Client: My target is a DUF6314 domain-containing protein, with this sequence: MLGPSQAGSTTAGKWAVERQLHDRSAGTRGTFTGVVLFTPTGDDGIILREEGTMRWPTFTGPASREYLLRAADRPDALDVFFADGRPFHRMSFTPQANLDQHWCDPDTYRVAYTCEGPDAFSYTWDVSGPRKDLLLSSVLTRHG

The starting design is this nanobody: EVQLVESGGGLVQAGGSLRLSCVASGITLNFLAQAWYRQPPGNERDWVATIFLVLTKYADSVKGRFTVSRDNAKNTLYLQMNSLEPEDTATYYCWDGLANIWGQGTLVTVSS

A model of the two together, with the target as the first chain:
Amino acid sequence: MLGPSQAGSTTAGKWAVERQLHDRSAGTRGTFTGVVLFTPTGDDGIILREEGTMRWPTFTGPASREYLLRAADRPDALDVFFADGRPFHRMSFTPQANLDQHWCDPDTYRVAYTCEGPDAFSYTWDVSGPRKDLLLSSVLTRHG
Amino acid sequence: EVQLVESGGGLVQAGGSLRLSCVASGITLNFLAQAWYRQPPGNERDWVATIFLVLTKYADSVKGRFTVSRDNAKNTLYLQMNSLEPEDTATYYCWDGLANIWGQGTLVTVSS
């Protein structure tokens, strides 16, 4: 966990996240609240790390995730990878290109990214598969 | 009105440095992609550098010599150009990815 830091020294890469989760197969809803940190890796990459608290009707506990982001072959997009390096989806906020679909056997992810303002963006991950029917809706707001 | 305005171009000797600025008005430069491009005389516009979130990426021809940065408080994108070479002579343009708009350009001339 980051301790109190200088305001402004980490704000470009530090964001608060509020996420709603809807497990449509189970008919339950959850939330995730926490922090997302974007850290450059030197060579045209970023580590996206999120940490926070997951809340479901029957469970509350810490949760964390890590993804890798790399510059795409277009300047208005980043390619997203799972932490183990497997490809995931493309992140773009340009209105003609802000949607993507990714097959991650046996599931399909449909993602959409939206700029909500200079210090905020949102996205949805709509996940469907043989044992999943899950909608994640996230709003990120930059610290500082 | 939505505008990007570049400044800081000029004549400089090889080996020298310049800092270009791109001030936005009517839009707020934010975490999204912005880039610098350049158009050498008689040639097509070439990509130079991109900033997106905390990521910076550079064309091979400028890597190690140029640095892109963004000051959100001043609504300004910068390109610091060091160790300039005559091949860097071009009109430099800034670009905002969300609005898909270009500035009018600023001319950099690098003499031998």

How does it sit?

Consultant: Every structure and binding outcome here is a prediction from modelling, not a measurement. Numbering runs sequentially along each chain, with no antibody scheme. In the nanobody's CDR1, Phe31 lies against the target's Trp15, Phe93, Cys115, Pro118 and Phe121. CDR2 covers a patch including the target's Phe38, Ile46, Ala71 and Leu78, and its Lys57 forms a salt bridge with the target's Asp44. CDR3 reaches the target's Pro75, Asp76 and Cys115.

Client: True or false: in the first round, Gly97 to Asp changes binding very little.

Consultant: False; predicted binding deteriorates sharply. Gly97, in CDR3, only grazes the target's Thr94, and with Asp the nanobody has no reliable placement. The spot may lack room for a charged side chain, or the loop may need glycine's flexibility.

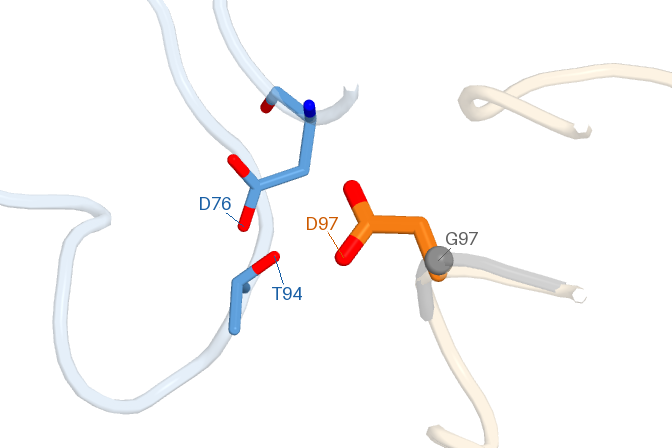
Gly97 to Asp, laid onto the earlier pose near the target's Asp76 and Thr94, with the old side chain gray, the new one orange and target residues blue. Each close-up shows one of several predicted models, with close polar atoms joined by dashes; a bond that most other predictions lack is treated as absent in the text.

Client: Are Ala33 to Leu, Thr50 to Trp and Leu55 to Trp tolerated together without loss of affinity?

Consultant: No, much of the predicted affinity is lost. In CDR1, Ala33 skims the target's Pro75 and Asp76. In CDR2, Thr50 rests on the target's Pro75, and Leu55 on its Asp44, Gly45, Ile46 and Ala71. The variant has no dependable pose. Crowding is plausible, since all three grow, but none can be singled out.

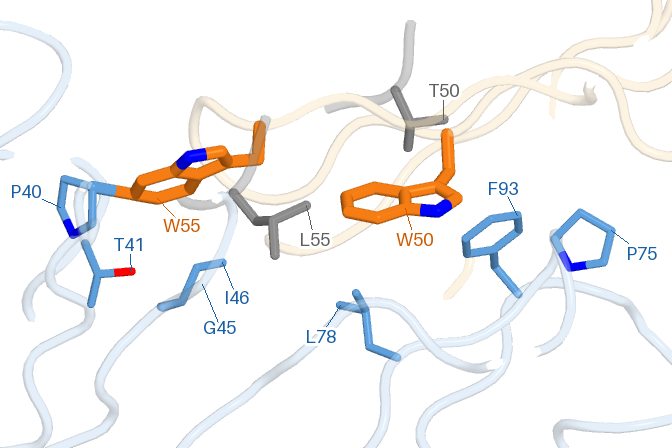
Leu55 to Trp and Thr50 to Trp, with the target's Gly45, Ile46, Pro75 and Leu78.

Client: After Asn30 to Ser, does binding go down?

Consultant: No, it is predicted to go up instead. Either residue at this CDR1 position touches the target's Pro118. With Ser, the neighbouring Phe31 gains a backbone-to-backbone hydrogen bond with that proline, and the nanobody's Leu53 reaches the target's Trp15 and Ile46, though its Phe52 and Trp95 give up some contact. The smaller side chain may let the loop settle closer. This becomes the working design.

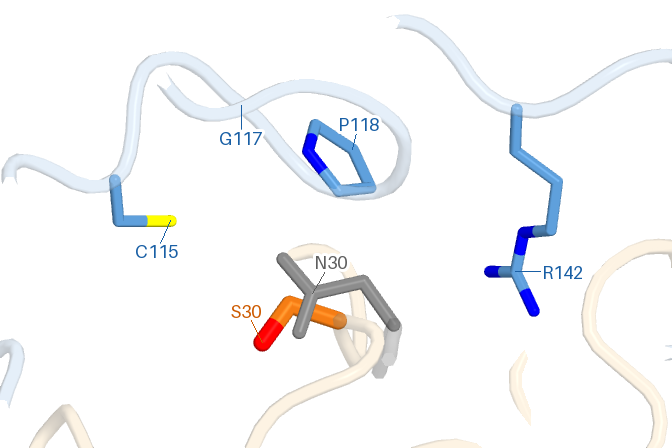
Asn30 to Ser, with the target's Cys115, Gly117, Pro118 and Arg142.

Client: What happens when the binder carries Ser30 to Glu?

Consultant: Binding is expected to deteriorate. Glu trades the target's Pro118 for a salt bridge with its Arg142. The nanobody shifts, and its Phe31 loses both the backbone hydrogen bond and the target's Phe93. The new contacts apparently do not repay those losses, so Ser stays.

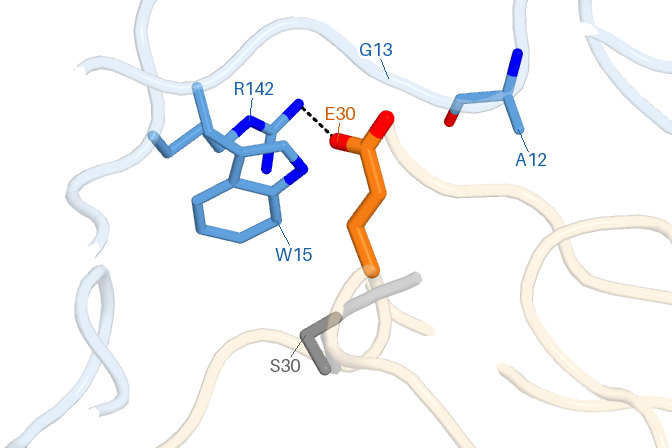
Ser30 to Glu, with the old binder laid onto the new pose near the target's Trp15 and Arg142.

Client: True or false: compared with the working design, Leu53 to Ile changes binding very little.

Consultant: False; modelled binding falls steeply. In CDR2, Leu53 meets the target's Trp15, Phe38 and Ile46, while Ile misses Trp15. The pose moves, pulling Ser30 off the target's Pro118 and Phe31 off its Phe93 and Cys115. Ile branches closer to the backbone, which may fit poorly in this setting.

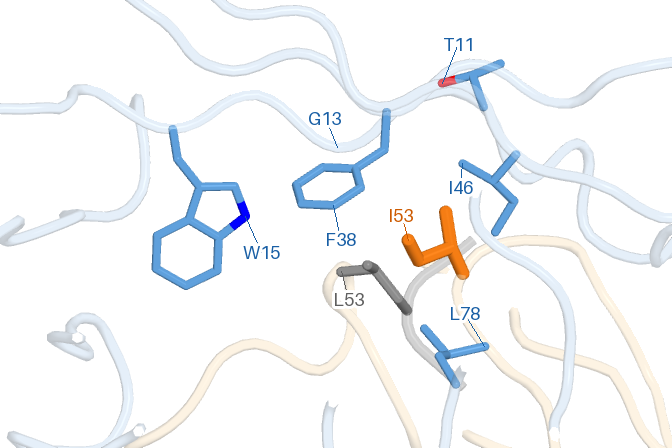
Leu53 to Ile, with the target's Trp15, Phe38, Ile46 and Leu78.

Client: Are Gln34 to Asn, Phe52 to Leu and Leu53 to Ile tolerated together?

Consultant: No, predicted affinity is lost. Position 34, in CDR1, has no lasting target contact either way. In CDR2, Leu52 keeps Phe52's contacts with the target's Asp76, Ala77 and Leu78 and adds Phe93. Ile53 loses the target's Trp15 but gains Leu78 and a backbone hydrogen bond to Thr11. CDR1 gives up the same contacts as with Ile53 alone, although the penalty is smaller.

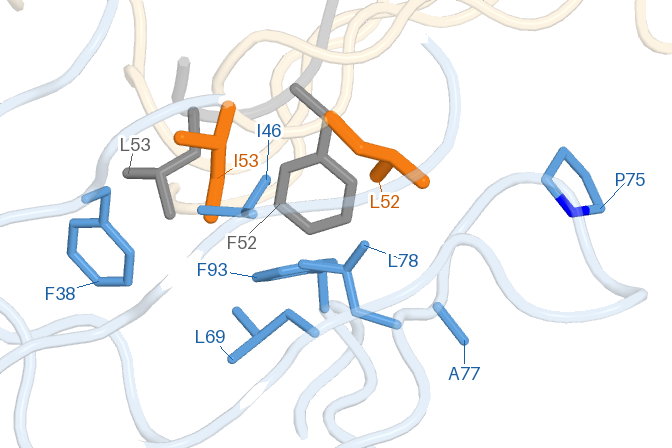
Phe52 to Leu and Leu53 to Ile, with the target's Phe38, Ile46, Leu78 and Phe93.

Client: Does binding drop after Ser30 to Lys?

Consultant: Yes, heavily, in the prediction. Ser sits against the target's Pro118, whereas the Lys variant cannot be placed with confidence. Taken with Glu, this suggests that long, charged side chains fit badly here, and the target's nearby Arg142 could also repel Lys.

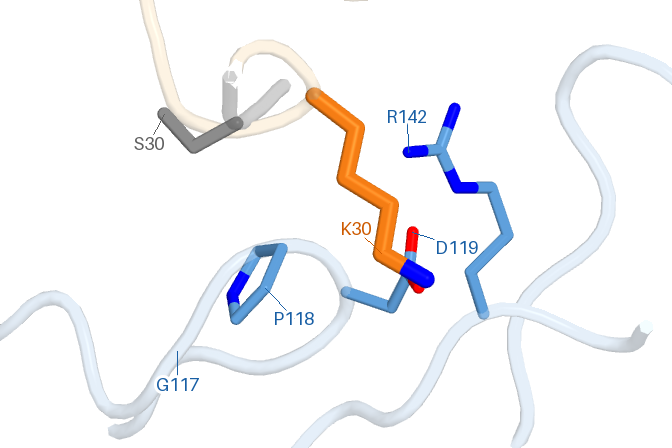
Ser30 to Lys, laid onto the earlier pose near the target's Pro118, Asp119 and Arg142.

Client: What happens with Ala33 to Leu, Phe52 to Tyr and Leu55 to Lys?

Consultant: Predicted binding deteriorates badly, and no trustworthy pose emerges. Position 33 gains bulk near the target's Pro75, position 52 a hydroxyl near its Leu78, and position 55 a charge beside its Ile46. Any of these could be responsible.

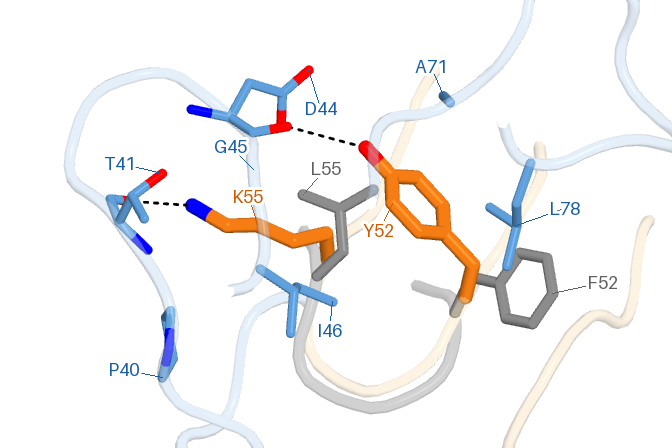
Phe52 to Tyr and Leu55 to Lys, with the target's Asp44, Ile46, Ala71 and Leu78.

Client: True or false: Leu55 to Tyr alone makes little difference.

Consultant: False; computed binding is far weaker. Leu fits against the target's Asp44, Gly45, Ile46 and Ala71, while Tyr leaves the pose uncertain. A rigid ring may be too large for that space.

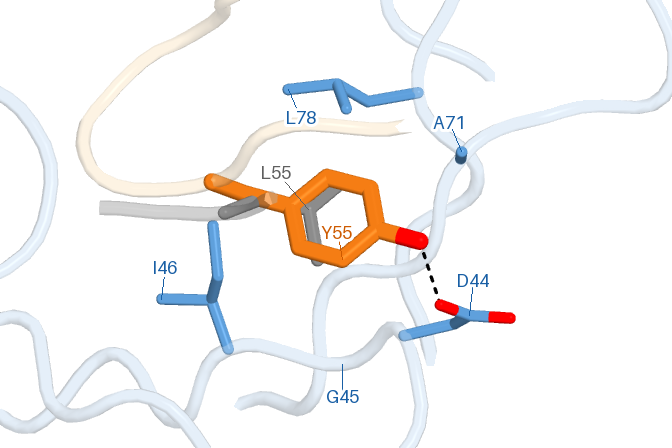
Leu55 to Tyr, with the target's Asp44, Gly45, Ile46 and Ala71.

Client: Can the binder take Leu32 to Phe, Val54 to Thr and Lys57 to Asn without losing affinity?

Consultant: No, the predicted loss is large, with no convincing placement. In CDR1, Leu32 contacts the target's Phe93 and Cys115. In CDR2, Val54 contacts the target's Ala12, Phe38, Pro40 and Ile46, and Lys57 its Asp44 and Ala71. Added bulk, a hydroxyl in a nonpolar patch and a lost charge are all possible causes.

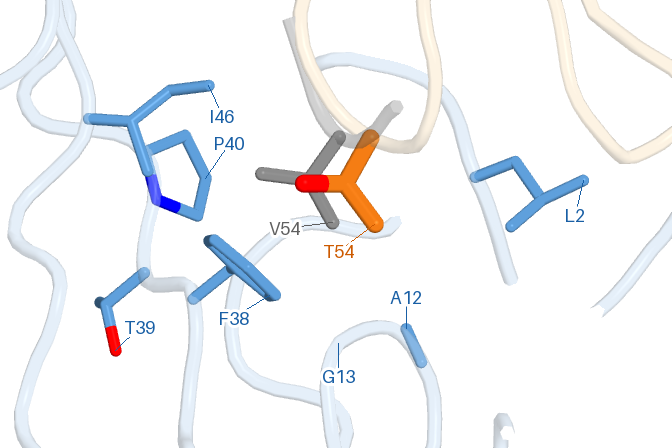
Val54 to Thr, laid onto the earlier pose near the target's Ala12, Phe38, Pro40 and Ile46.

Client: After Leu55 to Val, does binding go down?

Consultant: Yes, it is predicted to go far down, again without a settled pose. Val is nonpolar too, but may be too short to span the target's Ile46 and Ala71. Since Tyr also fares poorly, the site seems to select for Leu's shape.

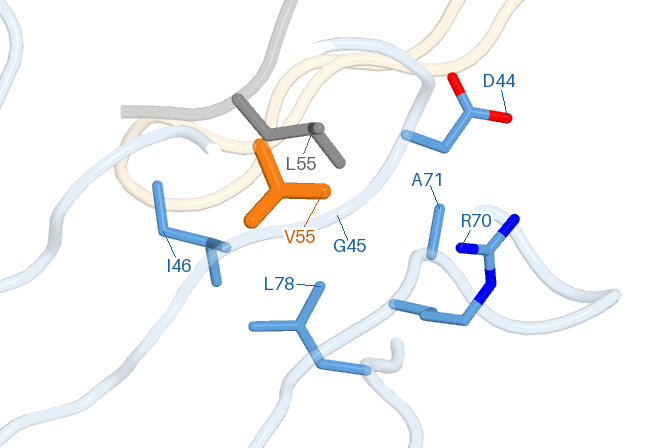
Leu55 to Val, with the target's Gly45, Ile46, Ala71 and Leu78.

Client: What happens when the binder carries Phe52 to Gln?

Consultant: Binding is expected to weaken greatly. The ring lies along the target's Asp76, Ala77 and Leu78, and with Gln no clear pose is found. A polar amide is probably a poor cover for that leucine.

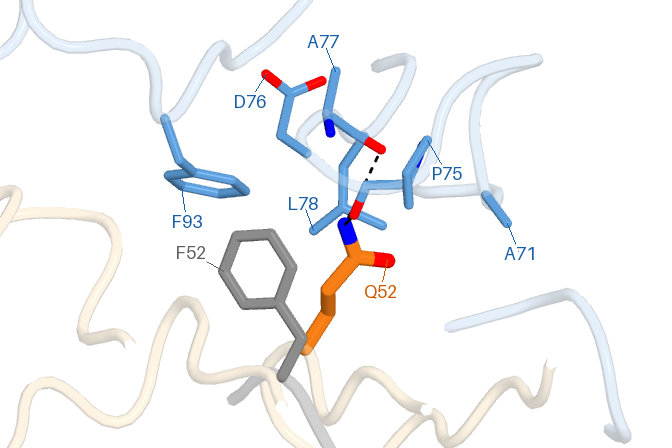
Phe52 to Gln, with the target's Asp76, Ala77, Leu78 and Phe93.

Client: True or false: Phe52 to Leu, Leu53 to Ile and Leu98 to Val together change binding very little.

Consultant: False; predicted binding improves. Leu52 keeps the target's Asp76 and Leu78 but not Ala77, and Ile53 keeps only Phe38. In CDR3, Val98 sits firmly on the target's Cys115, which Leu98 only brushes in the working design. The pose shifts: Phe31 exchanges the target's Phe93, Cys115 and Phe121 for Ala12 and Arg142, while Leu32 picks up Phe121.

The earlier round with Leu52 and Ile53 carries Asn34 and lacks Val98, so Val98 may matter, but it is not isolated. All three mutations enter the working design.

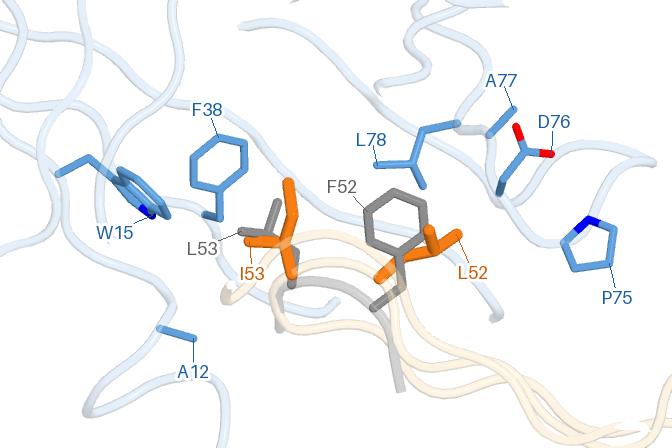
Phe52 to Leu and Leu53 to Ile, with the target's Trp15, Phe38, Asp76 and Leu78.

Client: Is Lys57 to Ser tolerated without loss of affinity?

Consultant: No, modelled affinity drops sharply. Lys lies against the target's Asp44 and Ala71, while Ser loses Asp44 and hardly reaches Ala71. The nanobody's Leu52 gains the target's Ala77, to little avail. Length and a positive charge near the aspartate probably both help, even without a steady salt bridge.

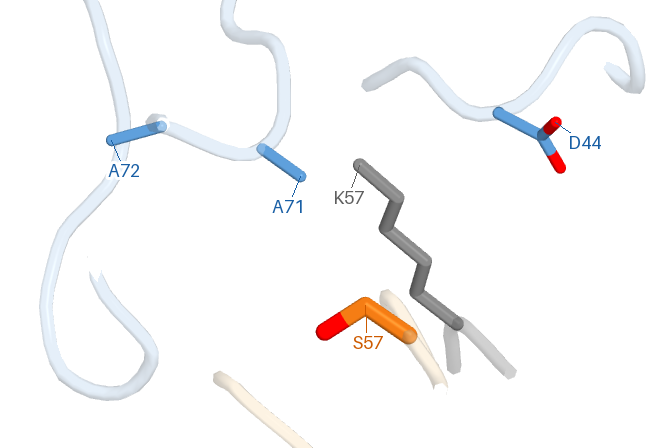
Lys57 to Ser, with the target's Asp44, Ala71 and Ala72.

Client: Does binding fall after Leu52 to Ser?

Consultant: Yes, the predicted fall is large. Leu covers the target's Asp76 and Leu78, and the Ser variant has no reliable pose. As with Gln, losing nonpolar surface is the likely cost.

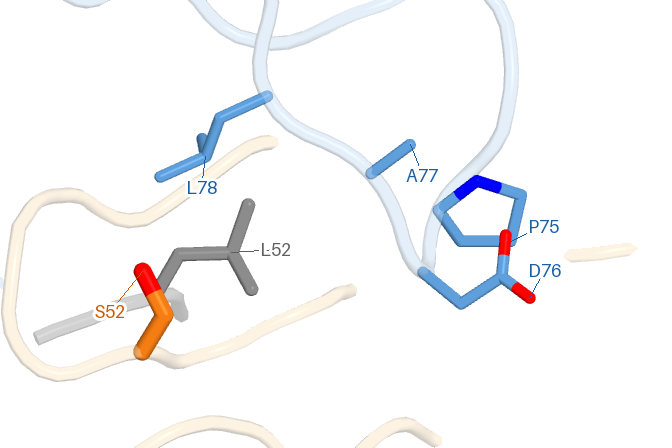
Leu52 to Ser, with the target's Pro75, Asp76, Ala77 and Leu78.

Client: Which design is best overall?

Consultant: The one carrying Asn30 to Ser, Phe52 to Leu, Leu53 to Ile and Leu98 to Val. It is predicted to bind far better than the start, with moderate confidence in the interface. Its sequence is: EVQLVESGGGLVQAGGSLRLSCVASGITLSFLAQAWYRQPPGNERDWVATILIVLTKYADSVKGRFTVSRDNAKNTLYLQMNSLEPEDTATYYCWDGVANIWGQGTLVTVSS

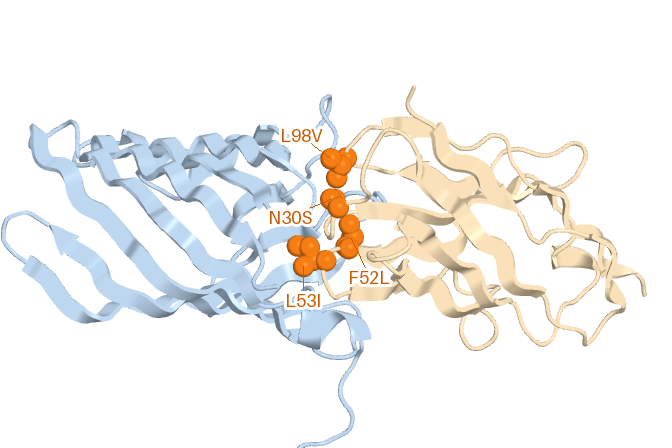
The whole final complex, with the target pale blue, the binder pale orange and side chains that differ from the start as orange spheres.

Client: So what does this target want from a binder?

Consultant: The predictions favor closely fitted nonpolar contacts. In CDR2, that means Leu or Phe at 52 over the target's Leu78, Val54 against its Phe38 and Pro40, and Leu55 against its Ile46 and Ala71, with the long, positive Lys57 beside its Asp44. In CDR1, they favor a small, neutral Ser30 by the target's Pro118, while Phe31 and Leu32 cover its Trp15, Phe93 and Phe121. In CDR3, Gly97 stays, its backbone hydrogen-bonding to the target's Thr94, and Val98 meets the target's Cys115.

They disfavor long, charged residues at binder position 30, polar ones at 52, a larger or smaller replacement at 55, Ser at 57 and Asp at 97. Ile53 is favored only in company with Leu52 and Val98, so those three are best kept together.